# Antibody variants against a putative zinc ribbon domain-containing protein

The target is a putative zinc ribbon domain-containing protein: MMKICIACGMPMSQAADFPDGDESKDYCVYCARPDGMMQSYPEKLEGTVAFLMRTQGFDEKAAREVAVRTLAQLPAWKAVRSE

The starting antibody Fv, numbered sequentially along each chain: VH: EVQLVESGGGLVQPGGSLRLSCAASGFTFSNYNMNWVRQAPGKGLEWVGEILNKALKYTTHYAESVKGRFTISRDDSKNSLYLQMNSLKTEDTAVYYCARARVRSSFSFDPEDYEWPWGQGTTVTVSS VL: DIVMTQTPLSLSVTPGQPASISCKSSQSLVYLGVFTFLNWVLQKPGQSPQRLIYEASNRDSGVPDRFSGSGSGTDFTLKISRVEAEDVGVYYCMQNLGPITFGQGTKLEIK

Structure prediction before any mutation:
Amino acid sequence: MMKICIACGMPMSQAADFPDGDESKDYCVYCARPDGMMQSYPEKLEGTVAFLMRTQGFDEKAAREVAVRTLAQLPAWKAVRSE
Amino acid sequence: EVQLVESGGGLVQPGGSLRLSCAASGFTFSNYNMNWVRQAPGKGLEWVGEILNKALKYTTHYAESVKGRFTISRDDSKNSLYLQMNSLKTEDTAVYYCARARVRSSFSFDPEDYEWPWGQGTTVTVSS
Amino acid sequence: DIVMTQTPLSLSVTPGQPASISCKSSQSLVYLGVFTFLNWVLQKPGQSPQRLIYEASNRDSGVPDRFSGSGSGTDFTLKISRVEAEDVGVYYCMQNLGPITFGQGTKLEIK
């Protein structure tokens, strides 16, 4: 069964998709810090904002609004949005 | 009207250098991320790289094929985009286009966004 | 880099007939479960490229409704319901999830 990253929705089908190849993780290498732990919500939010600004042309305000809304749909971040 | 005009192309020997310019008009240049794309004779399109706007700290990104040899820069006060090409190879022979990325905002998110304008291109030939 | 593969590379179509172009990516172009980073670009003879479709299925402003995009994940299709003479040119799929890459192009001609 293919795992889906709880933090970004990426399909994880190969060991290289997991932090340090650890297939017991439920988040992908792109959502990990260098020590292998999952990024915090603030870290993921800021990275997502920058990515949307770069790739989709959103200004910072629009990118932030979209990022908050889309991240809230992912399992890793559902509890954060309640606050 | 939106216009992008490339210049600076020409004939150069392998190992040589060229600097391309792209003059922008008809829009607020400083708000936009900008791209360079090239097309070798009889071939398809190849992205060369990008430079982001001031809000994104003028960050640059490059295709692997040109990384380390090409440098993208911009001067917002002159509405100008630049491509410095060093250590040119015969495979760099192409028409070079500059292209404007789109910009969105939460309140001006309008499906009537303009086309992604491209210039008419400037030709670079790298040959002995 | 994300590899984009188009088929066919050439089409010759009688005016008024449909055309279909396939594009496959080497990895999923879906981001955060909601964005699909697939675009279609047309380069008419002697002209610079222009975008037709963004996010797989949305037409840019001024693009005729005979153009439609569809697909998901890694498999995408551009359809022209009734080809017209002005549709002649080379069609590229393009991804912008990673560093931008284009398909090889599909040349559309009228026969």
């Amino acid at each position: 069964m293919m795992k889906i990253c709880i933090a970004c929705g990426m399909p994880m089908s190969q060991a290289a998709d997991f932090p340090d190849g650890d297939e017991s993780k439920d988040y992908c290498v792109y959502c990990a810090r260098p020590d292998g732990m999952m990024q915090s919500y603030p870290e993921k939010l800021e990275g997502t904002v920058a990515f949307l600004m770069r790739t989709q042309g959103f200004d910072e305000k629009a990118a932030r609004e979209v990022a908050v809304r889309t991240l809230a749909q992912l399992p890793a971040w559902k509890a954060v949005r309640s606050e | 009207e939106v216009q992008l005009v490339e210049s600076g192309g020409g004939l150069v020997q392998p190992g040589g250098s060229l600097r391309l310019s792209c003059a922008a008009s008809g829009f607020t240049f400083s708000n936009y991320n900008m791209n360079w794309v090239r097309q070798a004779p009889g071939k398809g399109l190849e992205w060369v790289g990008e430079i982001l706007n001031k809000a994104l700290k003028y960050t640059t990104h490059y295709a692997e094929s040109v990384k380390g040899r090409f440098t993208i820069s911009r001067d917002d006060s002159k509405n100008s985009l630049y491509l410095q090409m060093n250590s040119l190879k015969t495979e760099d022979t192409a028409v070079y286009y500059c292209a404007r990325a789109r910009v969105r905002s939460s309140f001006s998110f309008d499906p009537e966004d303009y086309e992604w304008p491209w210039g008419q291109g400037t030709t670079v030939t790298v040959s002995s | 880099d994300i590899v984009m593969t188009q088929t066919p590379l050439s089409l010759s179509v009688t005016p008024g007939q449909p055309a279909s172009i396939s594009c496959k990516s080497s990895q999923s172009l879906v981001y955060l479960g909601v964005f699909t980073f697939l675009n279609w670009v047309l380069q008419k003879p002697g002209q610079s490229p222009q975008r037709l479709i963004y996010e797989a299925s949305n037409r840019d402003s001024g693009v005729p409704d005979r153009f439609s995009g569809s697909g998901s994940g890694t498999d995408f299709t551009l359809k022209i319901s009734r080809v017209e003479a002005e549709d002649v040119g080379v069609y590229y799929c393009m991804q912008n999830l990673g560093p931008i890459t284009f398909g090889q192009g599909t040349k559309l001609e009228i026969k």

All structures and binding effects described here are computed predictions, not measurements.

## The heavy loops and the light-chain aromatics

Candidate 1 pairs heavy Val103→Tyr with light Pro99→Asp and, from what the model says, likely enhances binding. Heavy Val103 only grazes target Gly57, whereas the longer tyrosine rests against target Asp59. Light Asp99 forms a salt bridge with target Arg54, where proline has no lasting contact. Either edit could be responsible, and both enter the parent sequence, the best design so far.

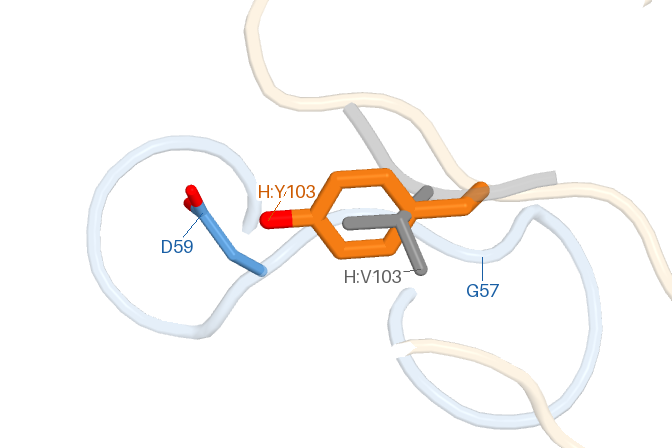
Heavy Val103→Tyr beside target Gly57 and Asp59, with the old side chain gray, the new one orange and the target's residues blue. The close-ups each come from a single predicted structure, whose polar contacts are dashed; the discussion ignores those that don't recur across predictions.

With heavy Asn33→Tyr and Tyr103→Gly in candidate 2, predicted binding gets much worse. Heavy Asn33 hydrogen-bonds to the backbone of target Met53 and Arg54; tyrosine adds packing but keeps only the Met53 bond. Glycine gives up the contact with target Asp59 and may also loosen the loop.

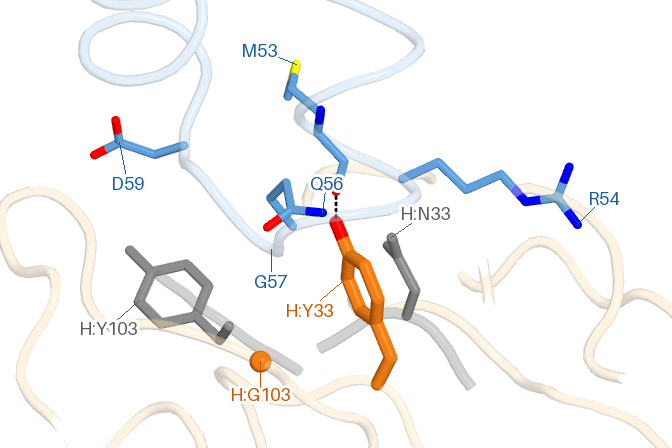
Heavy Asn33→Tyr and Tyr103→Gly with target Met53, Arg54, Gln56, Gly57 and Asp59.

In candidate 3, heavy Glu50→Ser and Arg104→Ile have a roughly neutral influence on modelled binding, so the parent sequence stands. Serine drops the salt bridge to target Arg54. Isoleucine, like arginine, lies against target Phe58 and keeps the backbone hydrogen bonds to Gly57 and Asp59. New bonds from heavy Arg102 and Ser106 may offset the missing bridge.

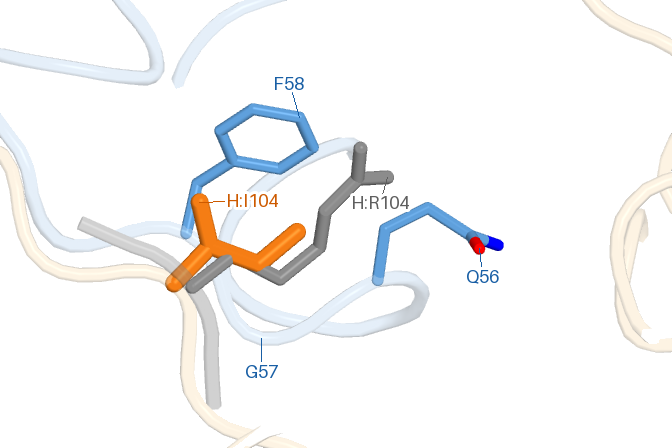
Heavy Arg104→Ile with target Gln56, Gly57 and Phe58.

The model suggests that candidate 4, heavy Asn33→Ser, Tyr103→Asn and Arg104→Phe, likely diminishes binding. Heavy positions 33 and 104 lose their hydrogen bonds to the target backbone, and their neighborhood loses packing against target Phe58 and Asp59. The cost cannot be assigned to one edit.

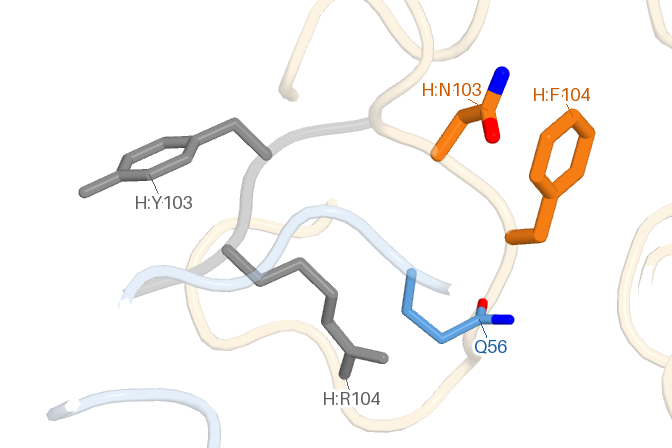
Heavy Arg104→Phe and Tyr103→Asn near target Gln56, with the old binder laid onto the new pose.

When it comes to candidate 5, heavy Leu56→Phe and Ser106→Ile with light Phe37→Tyr, predicted binding gets far worse. Both heavy edits add contacts, but light Tyr37 trades packing against target Phe51 and Gln56 for a hydrogen bond to Thr55, and the pose shifts. A hydroxyl may fit poorly in this snug spot.

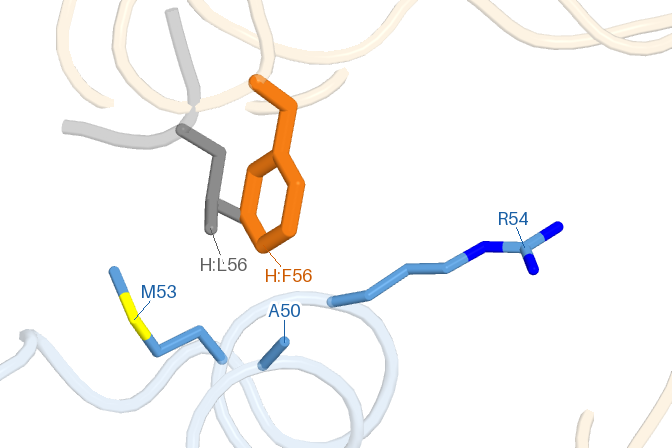
Heavy Leu56→Phe with target Ala50, Met53 and Arg54.

Light Phe35→Val, candidate 6, has little influence on computed binding and is not kept. The ring reaches target Leu52, Gln56 and Val66, while valine merely brushes Gln56. New hydrogen bonds from heavy Ser106 to target Asp59 may compensate.

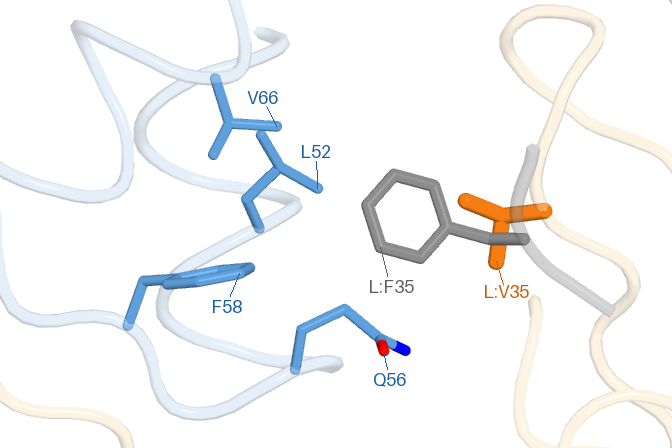
Light Phe35→Val with target Leu52, Gln56, Phe58 and Val66.

## The tip of CDR-H3 and the light loops

According to the model, candidate 7, heavy Phe107→Ser, likely enhances binding. The ring's packing against target Phe58 and Val66 gives way to a hydrogen bond with Glu65 and a backbone hydrogen bond to Arg69. Heavy Arg104 also gains a bond to target Gln56. A small polar residue may suit this charged patch, and the edit joins the parent sequence.

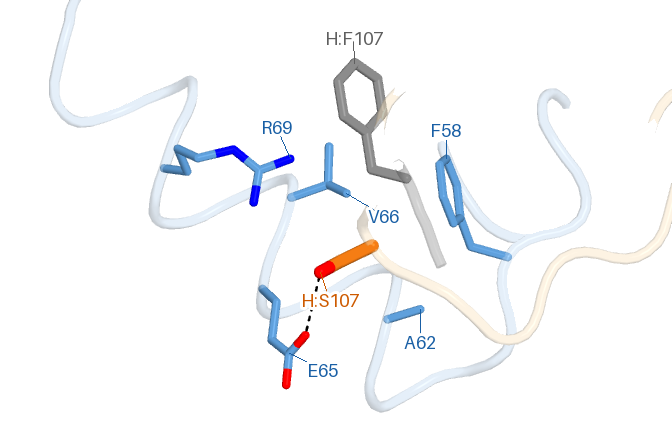
Heavy Phe107→Ser with target Phe58, Ala62, Glu65, Val66 and Arg69.

For candidate 8, light Leu32→Gln and Asn96→Val, predicted binding gets worse. Glutamine replaces leucine's packing against target Thr48 and Thr70 with hydrogen bonds, which may not repay the cost of shedding water. Valine loses asparagine's bond to the backbone of target Thr55, though its own backbone bonds to target Gln56.

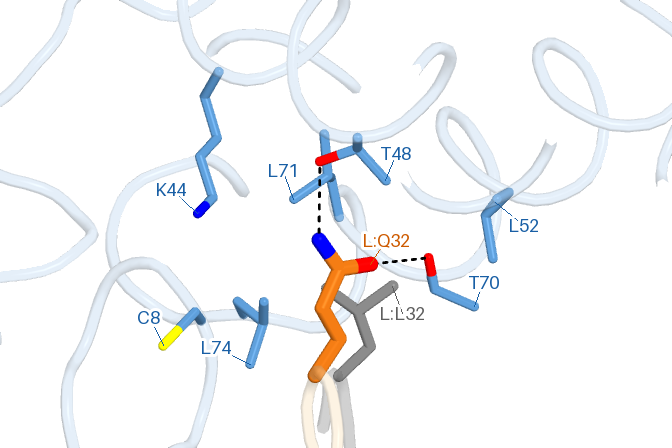
Light Leu32→Gln among target residues including Cys8, Thr48 and Thr70.

In candidate 9, heavy Glu50→Asn and Tyr103→Phe with light Ser28→Asp disfavor modelled binding. Heavy position 103 still meets target Asp59, and light position 28 still meets target Pro11. Asparagine loses the salt bridge to target Arg54, but candidate 3 tolerates that loss, so it is at most a partial explanation.

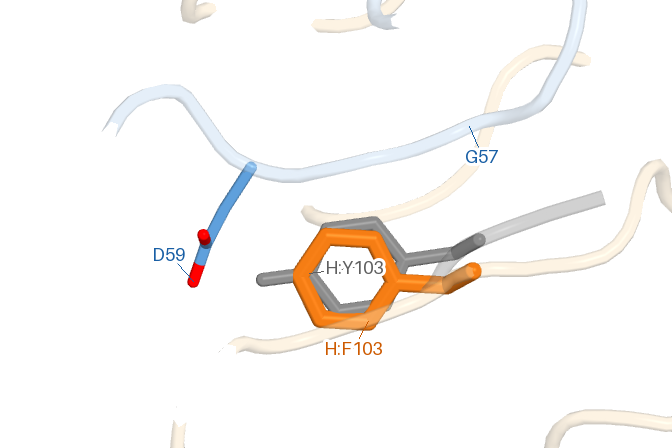
Heavy Tyr103→Phe with target Gly57 and Asp59.

From what the model says, candidate 10, heavy Leu56→Phe with light Phe37→Asp and Gly98→Glu, likely diminishes binding sharply. Heavy position 56 keeps its partners, and light position 98 stays marginal. Light Asp37 bonds to target Gln56 but abandons the ring's packing against Phe51, Thr55 and Gln56. A charge beside that hydrophobic surface is plausibly costly.

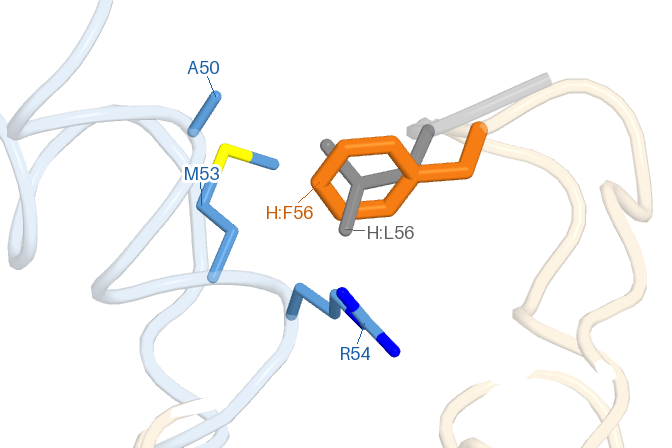
Heavy Leu56→Phe beside target Ala50, Met53 and Arg54.

With heavy Arg104→Lys, Ser107→Gly and Ser108→Arg in candidate 11, expected binding gets worse. The backbone bonds survive, but lysine loses the hydrogen bond to target Gln56 and glycine the one to Glu65. Heavy position 108 finds no stable partner either way. Lost bonds or added flexibility could be responsible.

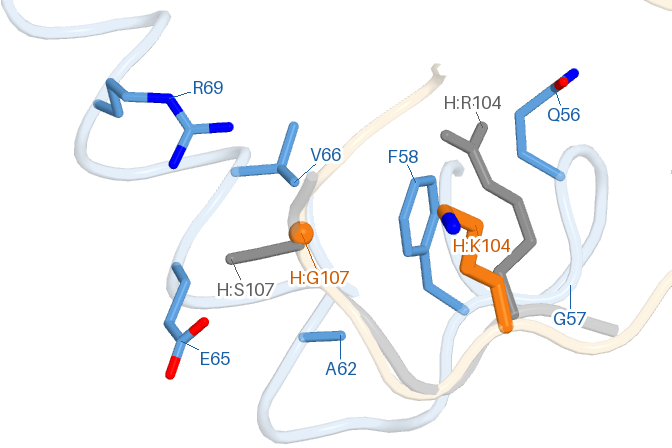
Heavy Arg104→Lys and Ser107→Gly with target residues including Gln56, Phe58, Glu65 and Arg69.

Heavy Ser107→Val and light Phe37→Leu, candidate 12, are about neutral for predicted binding and are not retained. Valine exchanges serine's hydrogen bonds for packing against target Ala62, Glu65 and Val66. Leucine lets go of target Thr55 and Gln56 but holds Phe51, which may be the more important contact.

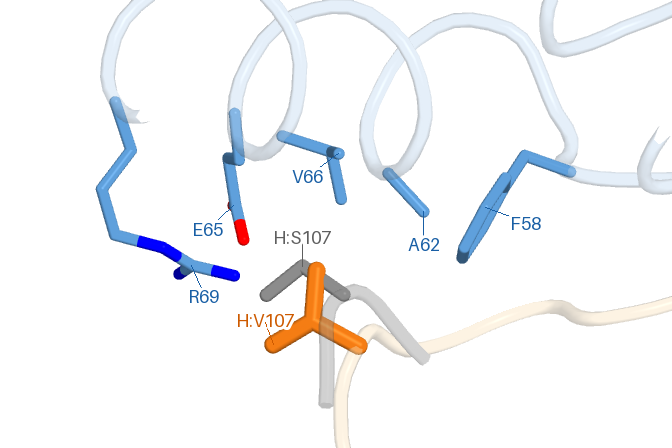
Heavy Ser107→Val with target Phe58, Ala62, Glu65, Val66 and Arg69.

## The flanks of CDR-H3 and the target helix around Arg54

The model indicates that candidate 13, heavy Tyr103→Ala, Ser107→Thr and Asp113→Phe, likely diminishes binding. Alanine no longer reaches target Asp59, and threonine lacks serine's bonds to target Glu65 and Arg69. Heavy position 113 has no persistent target contact before or after, so any effect there is probably indirect.

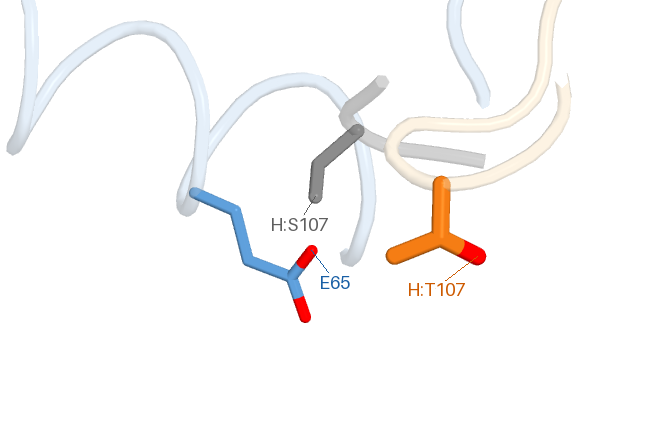
Heavy Ser107→Thr near target Glu65, with the old binder laid onto the new pose.

As for candidate 14, heavy Tyr103→Ala and Phe109→Ser, computed binding gets worse. The rings rest against target Asp59 and Arg69 respectively, and their small replacements keep neither contact. The reduced packing surface may explain the decline.

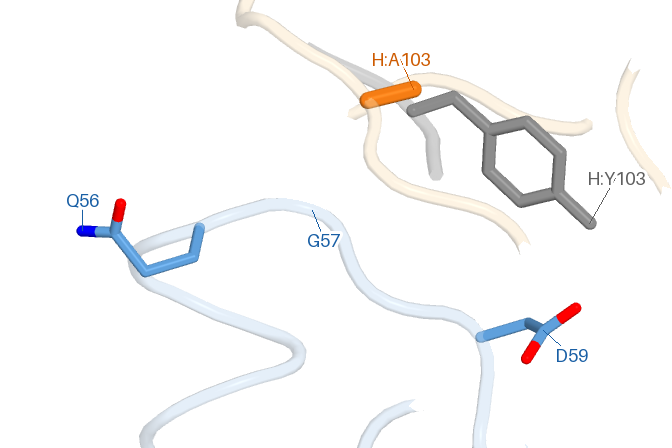
Heavy Tyr103→Ala with target Gln56, Gly57 and Asp59.

Heavy Leu56→Met, candidate 15, has an essentially neutral influence on predicted binding and is set aside. Methionine keeps leucine's contacts with target Ala50 and Met53, though not Arg54. A similarly sized hydrophobic side chain seems to serve about as well.

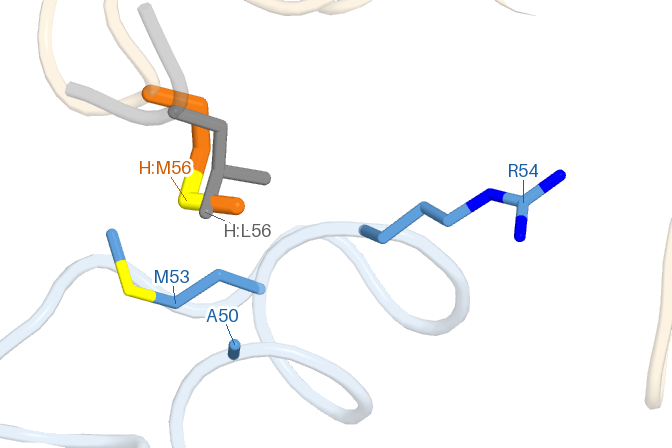
Heavy Leu56→Met with target Ala50, Met53 and Arg54.

By the model's account, candidate 16, heavy Glu50→Trp, likely diminishes binding. Packing replaces the salt bridge with target Arg54, and heavy His61 loses touch with that arginine. Since serine is tolerated here in candidate 3, bulk may matter alongside the lost charge.

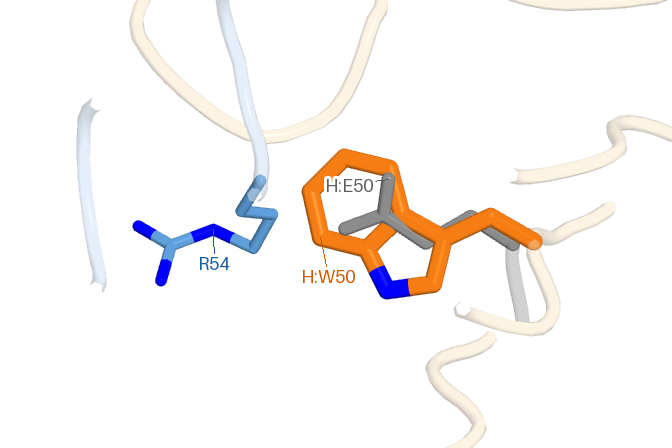
Heavy Glu50→Trp with target Arg54.

With heavy Arg102→Pro, Tyr103→Ala and Ser107→Thr in candidate 17, predicted binding stays about where it was, leaving the parent sequence unchanged. Alanine and threonine shed the same contacts as in candidate 13. Proline, like arginine, only skims target Gln56 and Gly57. The contacts do not explain the tolerance, though proline might steady the loop.

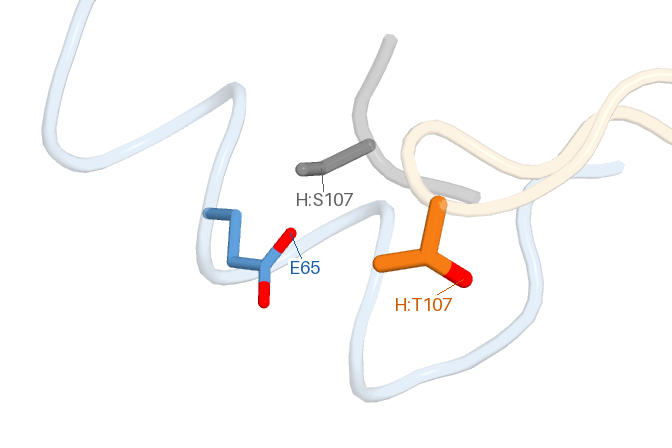
Heavy Ser107→Thr near target Glu65, with the old binder overlaid on the new pose.

In candidate 18, heavy Arg102→Pro and Ser107→Thr with light Leu97→Tyr favor predicted binding, and all are kept. Proline remains peripheral and threonine loses serine's bonds, while heavy Ser106 gains a hydrogen bond to target Asp59. Light Tyr97 takes over leucine's contact with target Phe51. Ring-to-ring packing and a stiffer loop are plausible reasons, but no variant isolates either.

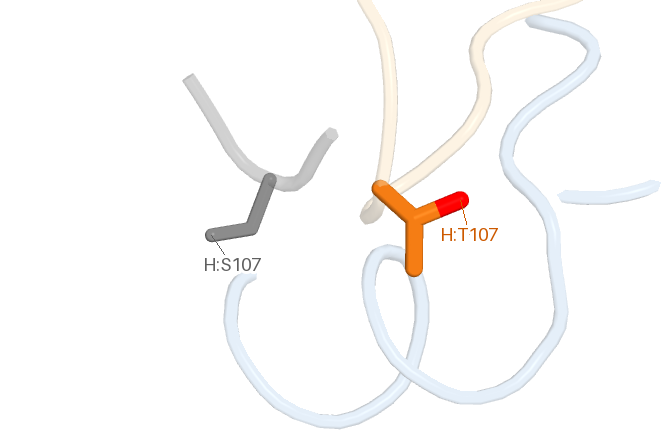
Heavy Ser107→Thr, with the old binder laid onto the new pose and no target residue near enough to draw.

## The whole interface

Candidate 18 is the best design overall, with far better predicted binding than the start and a moderately confident modelled interface. It carries heavy Arg102→Pro, Val103→Tyr and Phe107→Thr, plus light Leu97→Tyr and Pro99→Asp.

Its sequence: VH: EVQLVESGGGLVQPGGSLRLSCAASGFTFSNYNMNWVRQAPGKGLEWVGEILNKALKYTTHYAESVKGRFTISRDDSKNSLYLQMNSLKTEDTAVYYCARAPYRSSTSFDPEDYEWPWGQGTTVTVSS VL: DIVMTQTPLSLSVTPGQPASISCKSSQSLVYLGVFTFLNWVLQKPGQSPQRLIYEASNRDSGVPDRFSGSGSGTDFTLKISRVEAEDVGVYYCMQNYGDITFGQGTKLEIK

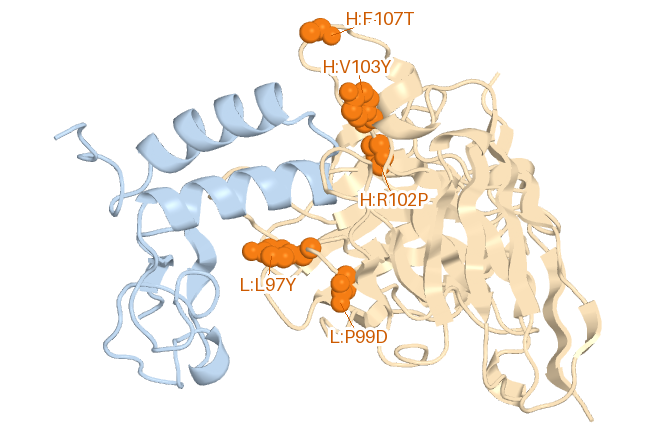
The final complex, with the target pale blue, the binder pale orange and side chains that differ from the start as orange spheres.

The predictions favor acidic residues at heavy 50 and light 99 around target Arg54, and aromatic or hydrophobic side chains at light 31, 37 and 97 around target Phe51. They favor leucine at light 32, leucine or methionine at heavy 56, and asparagines at heavy 33 and light 96 that bond to the target backbone. Along target Gly57 to Asp59, they favor tyrosine at heavy 103 and intact backbone pairing at heavy 104. Heavy 107 appears to prefer a small residue, with no particular hydrogen bond required.

The clearest things to avoid are tryptophan at heavy 50 and phenylalanine at heavy 107. Combined edits also argue, less directly, against polar groups at light 37 and aromatic rings at heavy 33, 56 and 104.